The target was a YCII-related domain-containing protein, or possibly one domain of it. The binder was a nanobody, and both chains are numbered sequentially along the sequences shown.

Target sequence: MSGGSDRTRLYVRFAESDPAAAAQRAAQIEAHKAHLRNGEAMAEGFKILVSGPMSAVADGPSAALIIAQARSIEDVIAFSDADPFVIHGVYNRIHILSWTPTLSTISGLEPG

Starting nanobody: DVQLQASGGGSVQAGGSLRLSCVASQNISSFIGVGWYRQVPGSQRERVALINKDGIEYAGSVEGRFTISRDNAKNSIYLQMNNLKPEDSAVYYCRAQRNIAYWGQGTQVTVSS

A model of the two together, with the target as the first chain:
Amino acid sequence: MSGGSDRTRLYVRFAESDPAAAAQRAAQIEAHKAHLRNGEAMAEGFKILVSGPMSAVADGPSAALIIAQARSIEDVIAFSDADPFVIHGVYNRIHILSWTPTLSTISGLEPG
Amino acid sequence: DVQLQASGGGSVQAGGSLRLSCVASQNISSFIGVGWYRQVPGSQRERVALINKDGIEYAGSVEGRFTISRDNAKNSIYLQMNNLKPEDSAVYYCRAQRNIAYWGQGTQVTVSS
Repeated sequence: MSGGSDRTRLYVRFAESDPAAAAQRAAQIEAHKAHLRNGEAMAEGFKILVSGPMSAVADGPSAALIIAQARSIEDVIAFSDADPFVIHGVYNRIHILSWTPTLSTISGLEPG
Repeated sequence: DVQLQASGGGSVQAGGSLRLSCVASQNISSFIGVGWYRQVPGSQRERVALINKDGIEYAGSVEGRFTISRDNAKNSIYLQMNNLKPEDSAVYYCRAQRNIAYWGQGTQVTVSS
């Protein structure tokens, strides 16, 4: 009957930092970490698999990467919209993309 | 795409007041956050005020003097600036956040001592 909604897939959230938001980042870092730790409460099948900051190369903005398992992109968008870093203006640009890995040597990280 | 039009800047004496306005081309209630930023040439842009689902935040340097508000019916964001100081002189930009931060074109505020 209902298809697709029971199956999880992998998604990437790539978020480019506002270089002027250091104070906002400092103020929200603990709430942000808590949001990541509680990600499974967002929706059934939702799980943060990898999260971490990314340093700028040359003059580009720094960023952060999240790899998530979710049943839909809408669940990832809702998670991102509730992220204290998003709410408090730490990021200038957020990309959410479906991801199909073709090679992985990371134990436990598998295409859904 | 979202267009933001900022206005209301000008020149005033220290201690004066100005009210900035920002009109959005789309319904502002759909954004995660809306706010005002300012930039002096050669310096990094700084956040002045933000409205989001958690409430309202102000930079410490403007708290008690500036008030951000919004009018969803008019798709507008306002910044009431009271007791202006020369260090408040800057170009002021409105910002609205969804997956992308959209920025207004800026409006100049100049406060003379």

The site joined three kinds of surface on the target: helical residues Q24, D81, V86, I87 and H88, the loop residues D18, A20 and Y91, and the strand residues N92, R93 and I94. It therefore offered greasy side chains, acidic groups and exposed backbone close together. In the starting model, the binder's CDR1 and CDR2 lay mostly over the helical part, while CDR3 ran beside the strand. Framework residues R45 and R47 added a salt bridge to target D18 and contacts with target Q24 and H88.

No experiment was done: the structures were modelled, and each mutation's effect on binding was judged in silico from a model's rating of the interface.

The starting nanobody served as the first template.

## Trial 1: L50Y, R95F and A101Y

This trial changed L50 in CDR2 and both R95 and A101 in CDR3. Together the mutations were predicted to weaken binding, so the template was kept. In it, L50 packed on target H88, the R95 side chain hydrogen-bonded to the backbone of Y91, and A101 paired backbone to backbone with N92 while its small side chain rested on that residue. The variant could not be placed with confidence, so its contacts are unknown. One possible reason is that phenylalanine cannot replace arginine's polar, charged group, but the three changes were not separated.

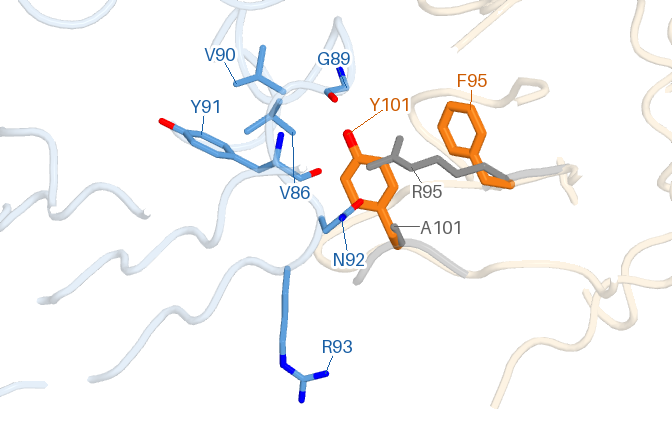
Close-up of A101Y and R95F, with the old side chains in gray, the new ones in orange and target residues including G89, Y91 and N92 in blue; the variant is laid onto the earlier design's pose. Only one of the repeated predictions is pictured each time, with dashes for its possible hydrogen bonds; the description keeps to bonds found in a majority of the models.

## Trial 2: N52D

The single mutation N52D, in CDR2, was predicted to destabilize the complex, and the template did not change. The N52 side chain had hydrogen-bonded to the backbone of target I87 and to H88, and it also packed against I87. No reliable pose emerged for D52, so the fate of these contacts is open. Aspartate is almost the same size as asparagine but swaps a neutral amide for a negative charge, which suggests that the amide itself mattered here.

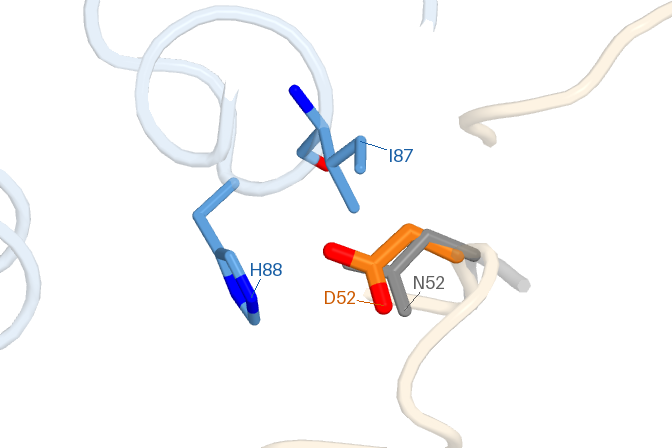
Close-up of N52D beside target residues I87 and H88, with the variant laid onto the earlier design's pose.

## Trial 3: I32T, N52R and D54L

I32T in CDR1 was combined with N52R and D54L in CDR2. Binding was predicted to weaken, and the template stayed in place. There, I32 packed against target D81, V86 and I87, N52 made its bonds to I87 and H88, and D54 hydrogen-bonded to H88. The model was unsure how the triple variant would sit. All three positions changed character at once: greasy to polar, neutral to positive, and acidic to greasy. Any of these could have contributed, and the trial does not show which did.

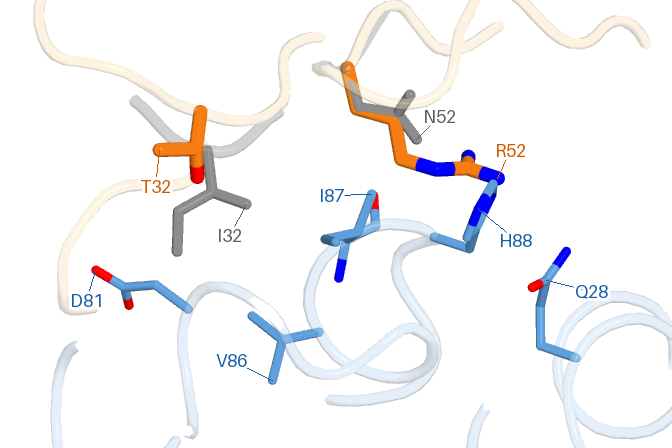
Close-up of N52R and I32T near target residues D81, V86, I87 and H88, with the variant laid onto the earlier design's pose.

## Trial 4: D54G, E57D and N99K

Two CDR2 mutations, D54G and E57D, were tested with N99K in CDR3. The set was predicted to destabilize the complex, leaving the template as it was. D54 and E57 had both hydrogen-bonded to target H88, and N99 had paired with I94 through backbone atoms on both sides. What became of these contacts cannot be said, because the modelled pose was not dependable. Glycine has no side chain with which to keep the D54 bond, a plausible part of the loss, though the other two changes may have mattered as much.

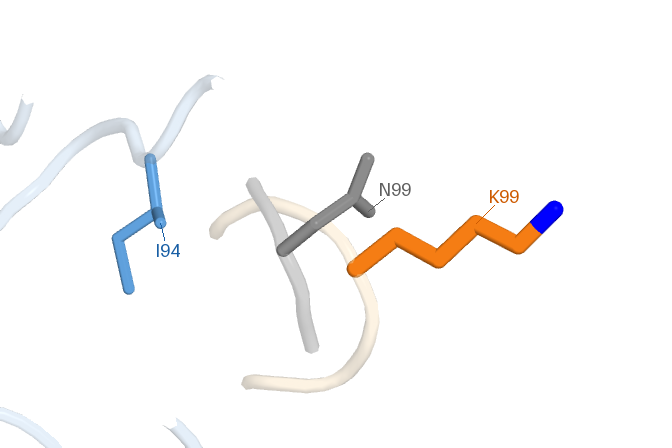
Close-up of N99K beside target residue I94, with the variant laid onto the earlier design's pose.

## Trial 5: A101L

A101L, a lone mutation in CDR3, was predicted to weaken binding, and the template was retained. A101 sat against target N92, joined to it by a backbone-to-backbone hydrogen bond and by packing of its methyl group. The model offered no firm placement for L101. Leucine is considerably larger than alanine, so the likeliest reading is that this close spot had little room for a bulkier side chain.

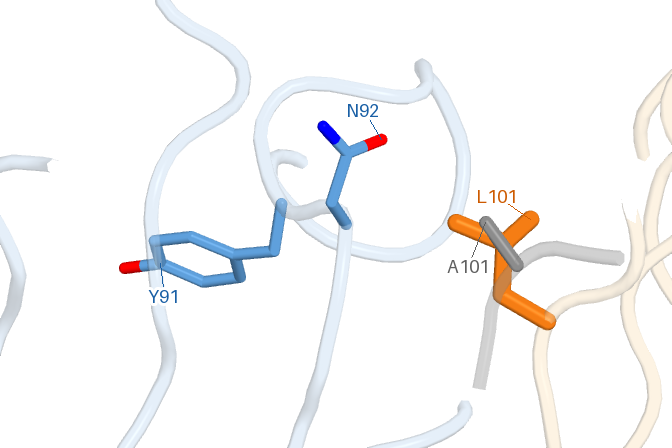
Close-up of A101L beside target residues Y91 and N92, with the variant laid onto the earlier design's pose.

## Trial 6: K53F

The mutation K53F, in CDR2, was predicted to destabilize the complex. It was not carried forward. In the template, K53 packed along target I87, and whether F53 could do the same is unclear, since its pose was uncertain. Phenylalanine might seem a natural partner for isoleucine, but it gives up lysine's positive charge and flexible chain, which may be why it did not suit this position.

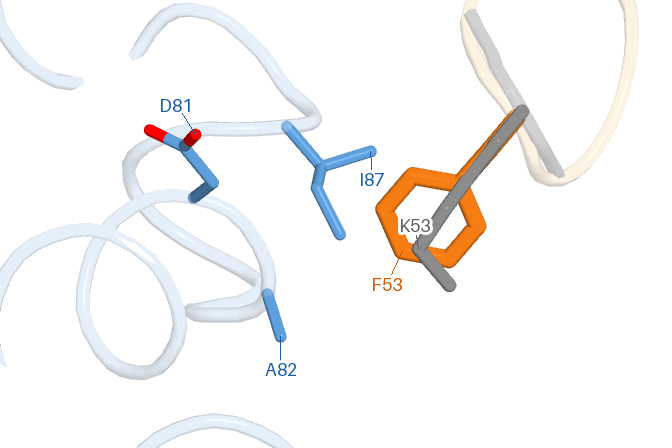
Close-up of K53F near target residues D81, A82 and I87, with the variant laid onto the earlier design's pose.

## Trial 7: I32V, L50D and R95N

One mutation fell in each CDR: I32V in CDR1, L50D in CDR2 and R95N in CDR3. Binding was predicted to weaken, so work continued from the same template. I32 had packed on target D81, V86 and I87, L50 on H88, and R95 had reached the backbone of Y91. The variant's own contacts could not be resolved. L50D replaced a greasy side chain with a charged one, perhaps the harshest of the three changes, but the trial cannot assign the loss to it.

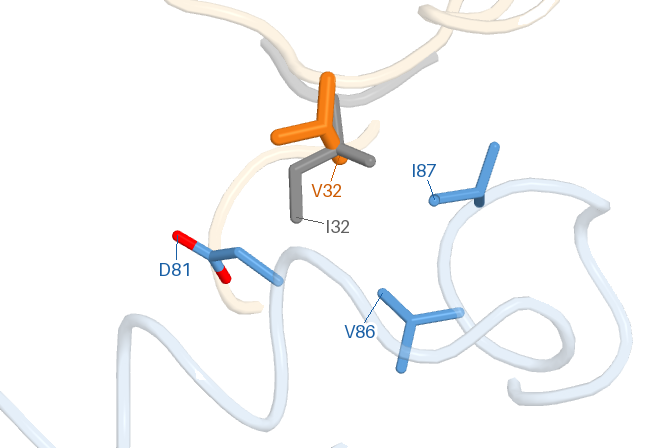
Close-up of I32V near target residues D81, V86 and I87, with the variant laid onto the earlier design's pose.

## Trial 8: N52T, E57N and A101I

N52T and E57N in CDR2 were joined by A101I in CDR3. The combination was predicted to destabilize the complex, and the template held. The three original residues had linked the binder to target I87, H88 and N92, mostly by hydrogen bonds. Confidence in the new pose was too low to trace those links. Isoleucine is, like leucine, much bulkier than alanine, so crowding at position 101 may have played a part alongside the CDR2 changes.

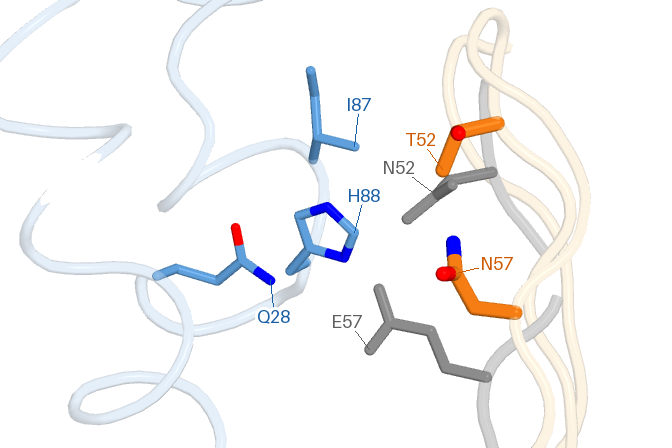
Close-up of N52T and E57N beside target residues I87 and H88.

## Trial 9: N99L

The single CDR3 mutation N99L was predicted to strengthen binding, and it became part of the template. The backbone pairing between position 99 and target I94 survived, and the new leucine side chain also packed on I94. Nearby, the Q97 side chain gained a hydrogen bond to the backbone of Y91. The probable benefit was a greasy side chain meeting a greasy target residue, where polar asparagine had offered only its backbone.

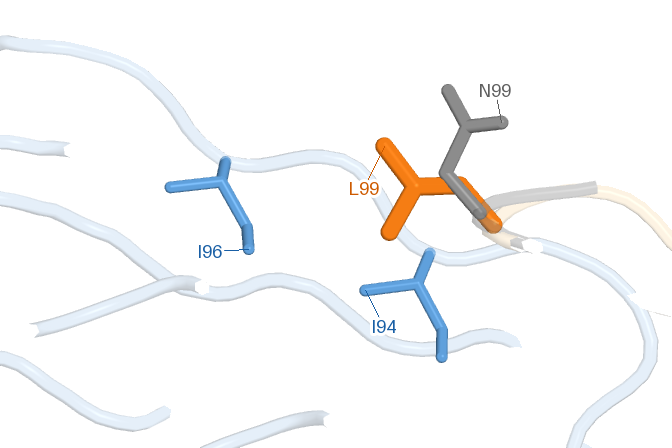
Close-up of N99L beside target residues I94 and I96.

## Trial 10: G33I

G33I, in CDR1, was predicted to strengthen binding by a large margin, and the template now carried it along with L99. G33 had made no lasting contact with the target, whereas I33 packed on I87. Other contacts shifted too: R95 gained a hydrogen bond to the backbone of G89 and packed on that residue, R98 formed a salt bridge with D81, and I32 lost its contact with V86. Filling an empty spot beside I87 with a hydrophobic side chain probably helped.

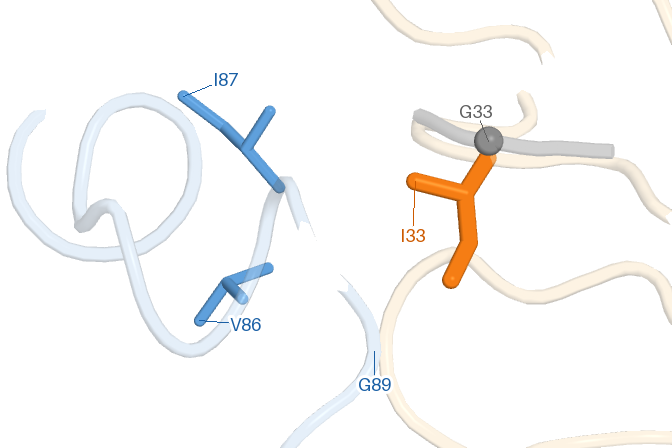
Close-up of G33I near target residues V86, I87 and G89.

## Trial 11: N52H

Position 52 in CDR2 was revisited with N52H, which was predicted to weaken binding severely. The template kept its asparagine. H52 still packed on target I87, but the side-chain hydrogen bond to the I87 backbone was gone. Contacts were also lost farther away: Q44 with A20, R47 with the backbone of H88, and K53 with I87. Histidine's bulkier ring seems to have been a poor substitute for the compact amide.

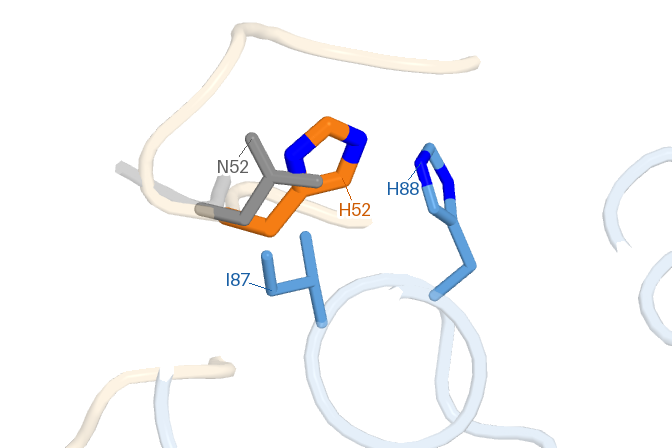
Close-up of N52H beside target residues I87 and H88.

## Trial 12: I32L, E57N and L99Y

This trial combined I32L in CDR1, E57N in CDR2 and L99Y in CDR3. Together they were predicted to stabilize the complex, and all three entered the template. L32 kept the packing on target D81, and Y99 kept both the backbone pairing with I94 and the packing on it. N57 hardly met H88, where E57 had hydrogen-bonded. R47 exchanged its bond to the H88 backbone for one to Q24, and L50 drew away from H88. These contacts do not clearly account for the gain, nor do they show which mutation brought it.

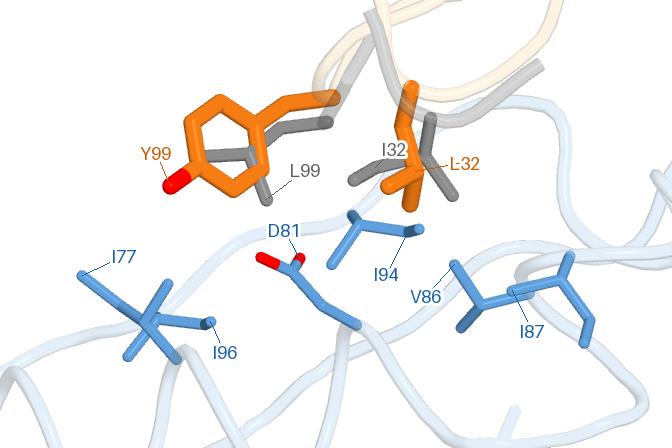
Close-up of L99Y and I32L near target residues D81, I87, I94 and I96.

## Trial 13: I33H, D54W and R98Y

I33H in CDR1, D54W in CDR2 and R98Y in CDR3 were made together. The complex was predicted to be strongly destabilized, and the template was left alone. In it, I33 packed on target I87, R98 held a salt bridge with D81, and D54 had only a marginal contact with I87. The variant's pose was not trustworthy. Tyrosine carries no positive charge to pair with D81, one likely cost, but the effects of the three mutations cannot be untangled.

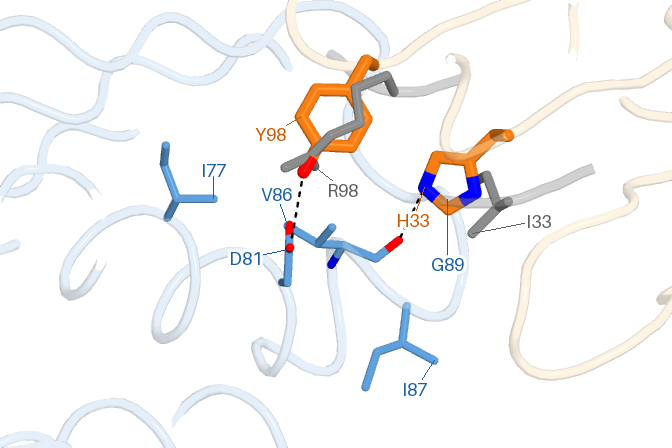
Close-up of I33H and R98Y near target residues D81, V86, I87 and G89.

## Trial 14: I33T

I33T tested the CDR1 position by itself and was predicted to weaken binding greatly, so I33 remained in the template. That isoleucine had packed on target I87, and the model could not settle on where T33 would go. Threonine is smaller and more polar than isoleucine, so the result suggests that this spot needed a fuller hydrophobic side chain.

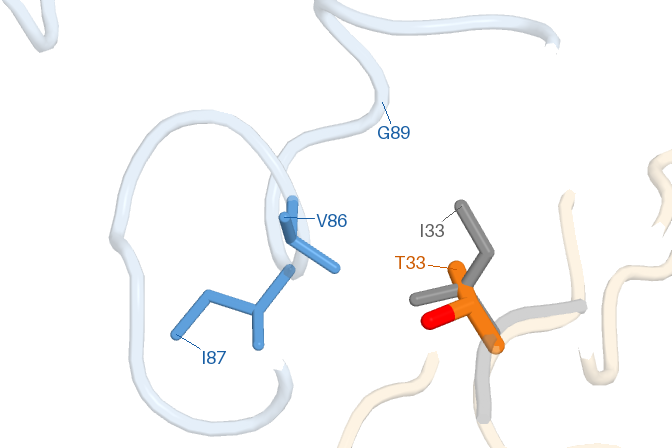
Close-up of I33T near target residues V86, I87 and G89, with the variant laid onto the earlier design's pose.

## Trial 15: K53R

With K53R, in CDR2, predicted binding was essentially unchanged, and the template kept its lysine. K53 had packed on target A82 and I87. R53 did the same and added a side-chain hydrogen bond to the backbone of D81, yet that extra bond brought no clear predicted gain. Arginine shares lysine's positive charge and long, flexible chain, which probably explains why the swap was tolerated.

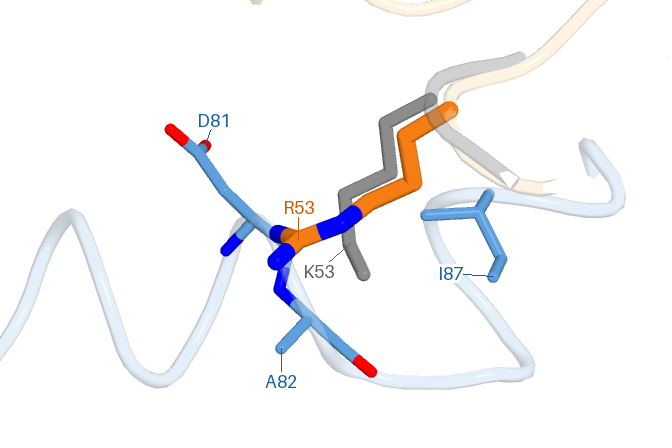
Close-up of K53R near target residues D81, A82 and I87.

## Trial 16: N57Y, R98V and Y99V

N57Y in CDR2 was combined with R98V and Y99V in CDR3. Binding was predicted to weaken dramatically, and none of the three was adopted. The template had R98 in a salt bridge with target D81 and Y99 both paired with and packed on I94, while N57 contributed little. No convincing pose was found for the variant. Valine cannot form a salt bridge, so losing the charge at position 98 may have hurt, although Y99V and N57Y changed at the same time.

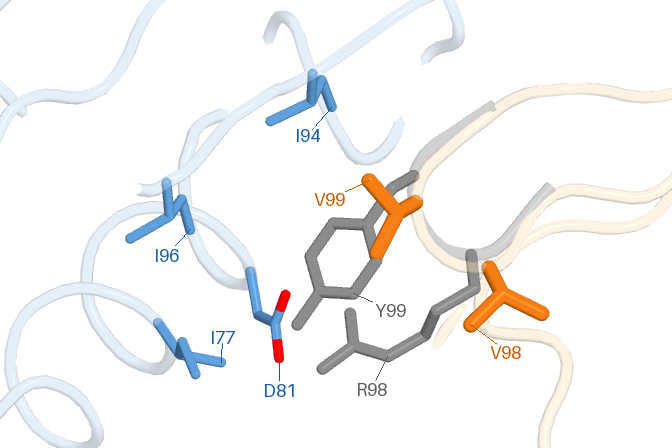
Close-up of Y99V and R98V near target residues I77, D81, I94 and I96, with the variant laid onto the earlier design's pose.

## Trial 17: A101G

A101G, in CDR3, was predicted to destabilize the complex severely, and the template was unaltered. A101 had paired with target N92 through the backbone and packed on it with its methyl group. The arrangement of G101 was left unresolved. Glycine removes that methyl group and makes the chain more flexible, either of which could have disturbed this close contact.

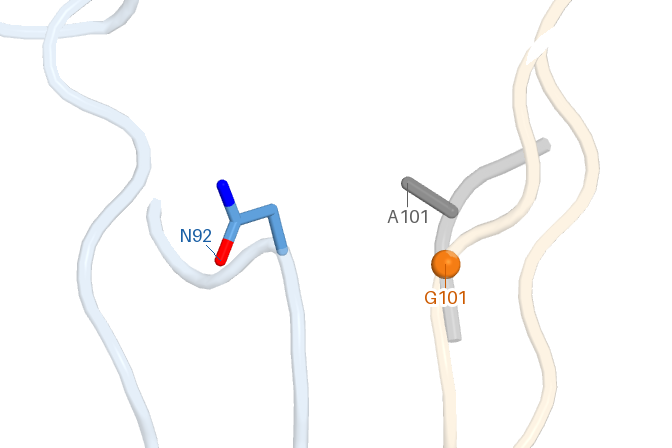
Close-up of A101G beside target residue N92.

## Trial 18: D54E

D54E, in CDR2, was predicted to leave the stability of the complex about the same, and D54 was retained. The aspartate had only grazed target I87. The longer glutamate packed on it, and L50 regained its contact with H88. These added contacts did not translate into a clear predicted gain. Both residues are acidic, so the change was mild in character.

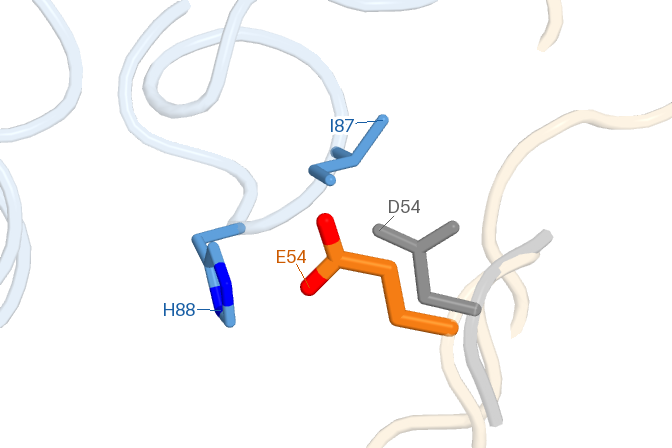
Close-up of D54E beside target residues I87 and H88.

## Final design

The best design overall was the template set in trial 12. It differed from the starting nanobody by I32L, G33I, E57N and N99Y, and it was predicted to bind far more strongly.

Final nanobody: DVQLQASGGGSVQAGGSLRLSCVASQNISSFLIVGWYRQVPGSQRERVALINKDGINYAGSVEGRFTISRDNAKNSIYLQMNNLKPEDSAVYYCRAQRYIAYWGQGTQVTVSS

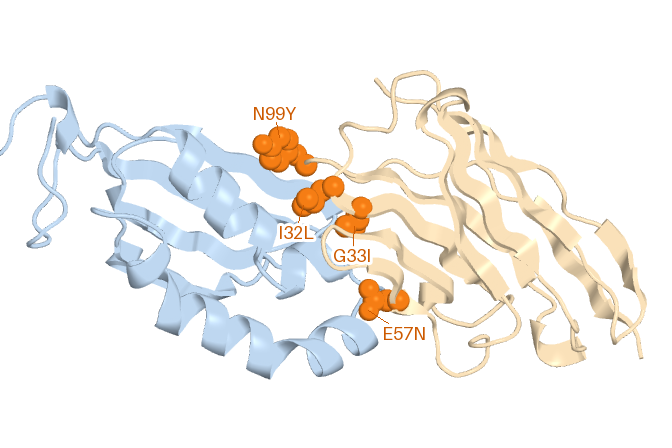
The whole final complex, with the target in pale blue, the binder in pale orange and the side chains that differ from the start shown as orange spheres.

## What this target wants from a binder

The predictions favor a hydrophobic side chain at binder position 33, facing target I87. Isoleucine brought a large gain over glycine, and threonine alone undid it. Position 32 appears to suit leucine or isoleucine, though its variants were only tested in company.

At position 52, asparagine is the side chain to keep. Aspartate and histidine each failed alone, and arginine and threonine fared no better in combinations. Position 53 favors a long, positively charged side chain: lysine and arginine were equivalent, while phenylalanine was worse. Position 54 accepted either acid, and its other replacements failed only in mixed sets.

Along the target's strand, position 101 favors alanine. Leucine was too much and glycine too little, each tested alone. Position 99 gains from a side chain that packs on I94 while the backbone pairing is kept. Leucine showed this by itself, and tyrosine served well within a combination.

Arginines at 95 and 98 look worth keeping, the first for its bonds to the backbone of G89 and Y91, the second for its salt bridge with D81. Every replacement there came with other mutations, so this advice is less certain. The role of position 57 is also unsettled, since asparagine appeared in both a weaker and a stronger set.

Overall, the predictions favor filling the space beside I87 and I94 with hydrophobic side chains, keeping positive charge near D81, and avoiding changes in size where the binder's backbone runs close to N92.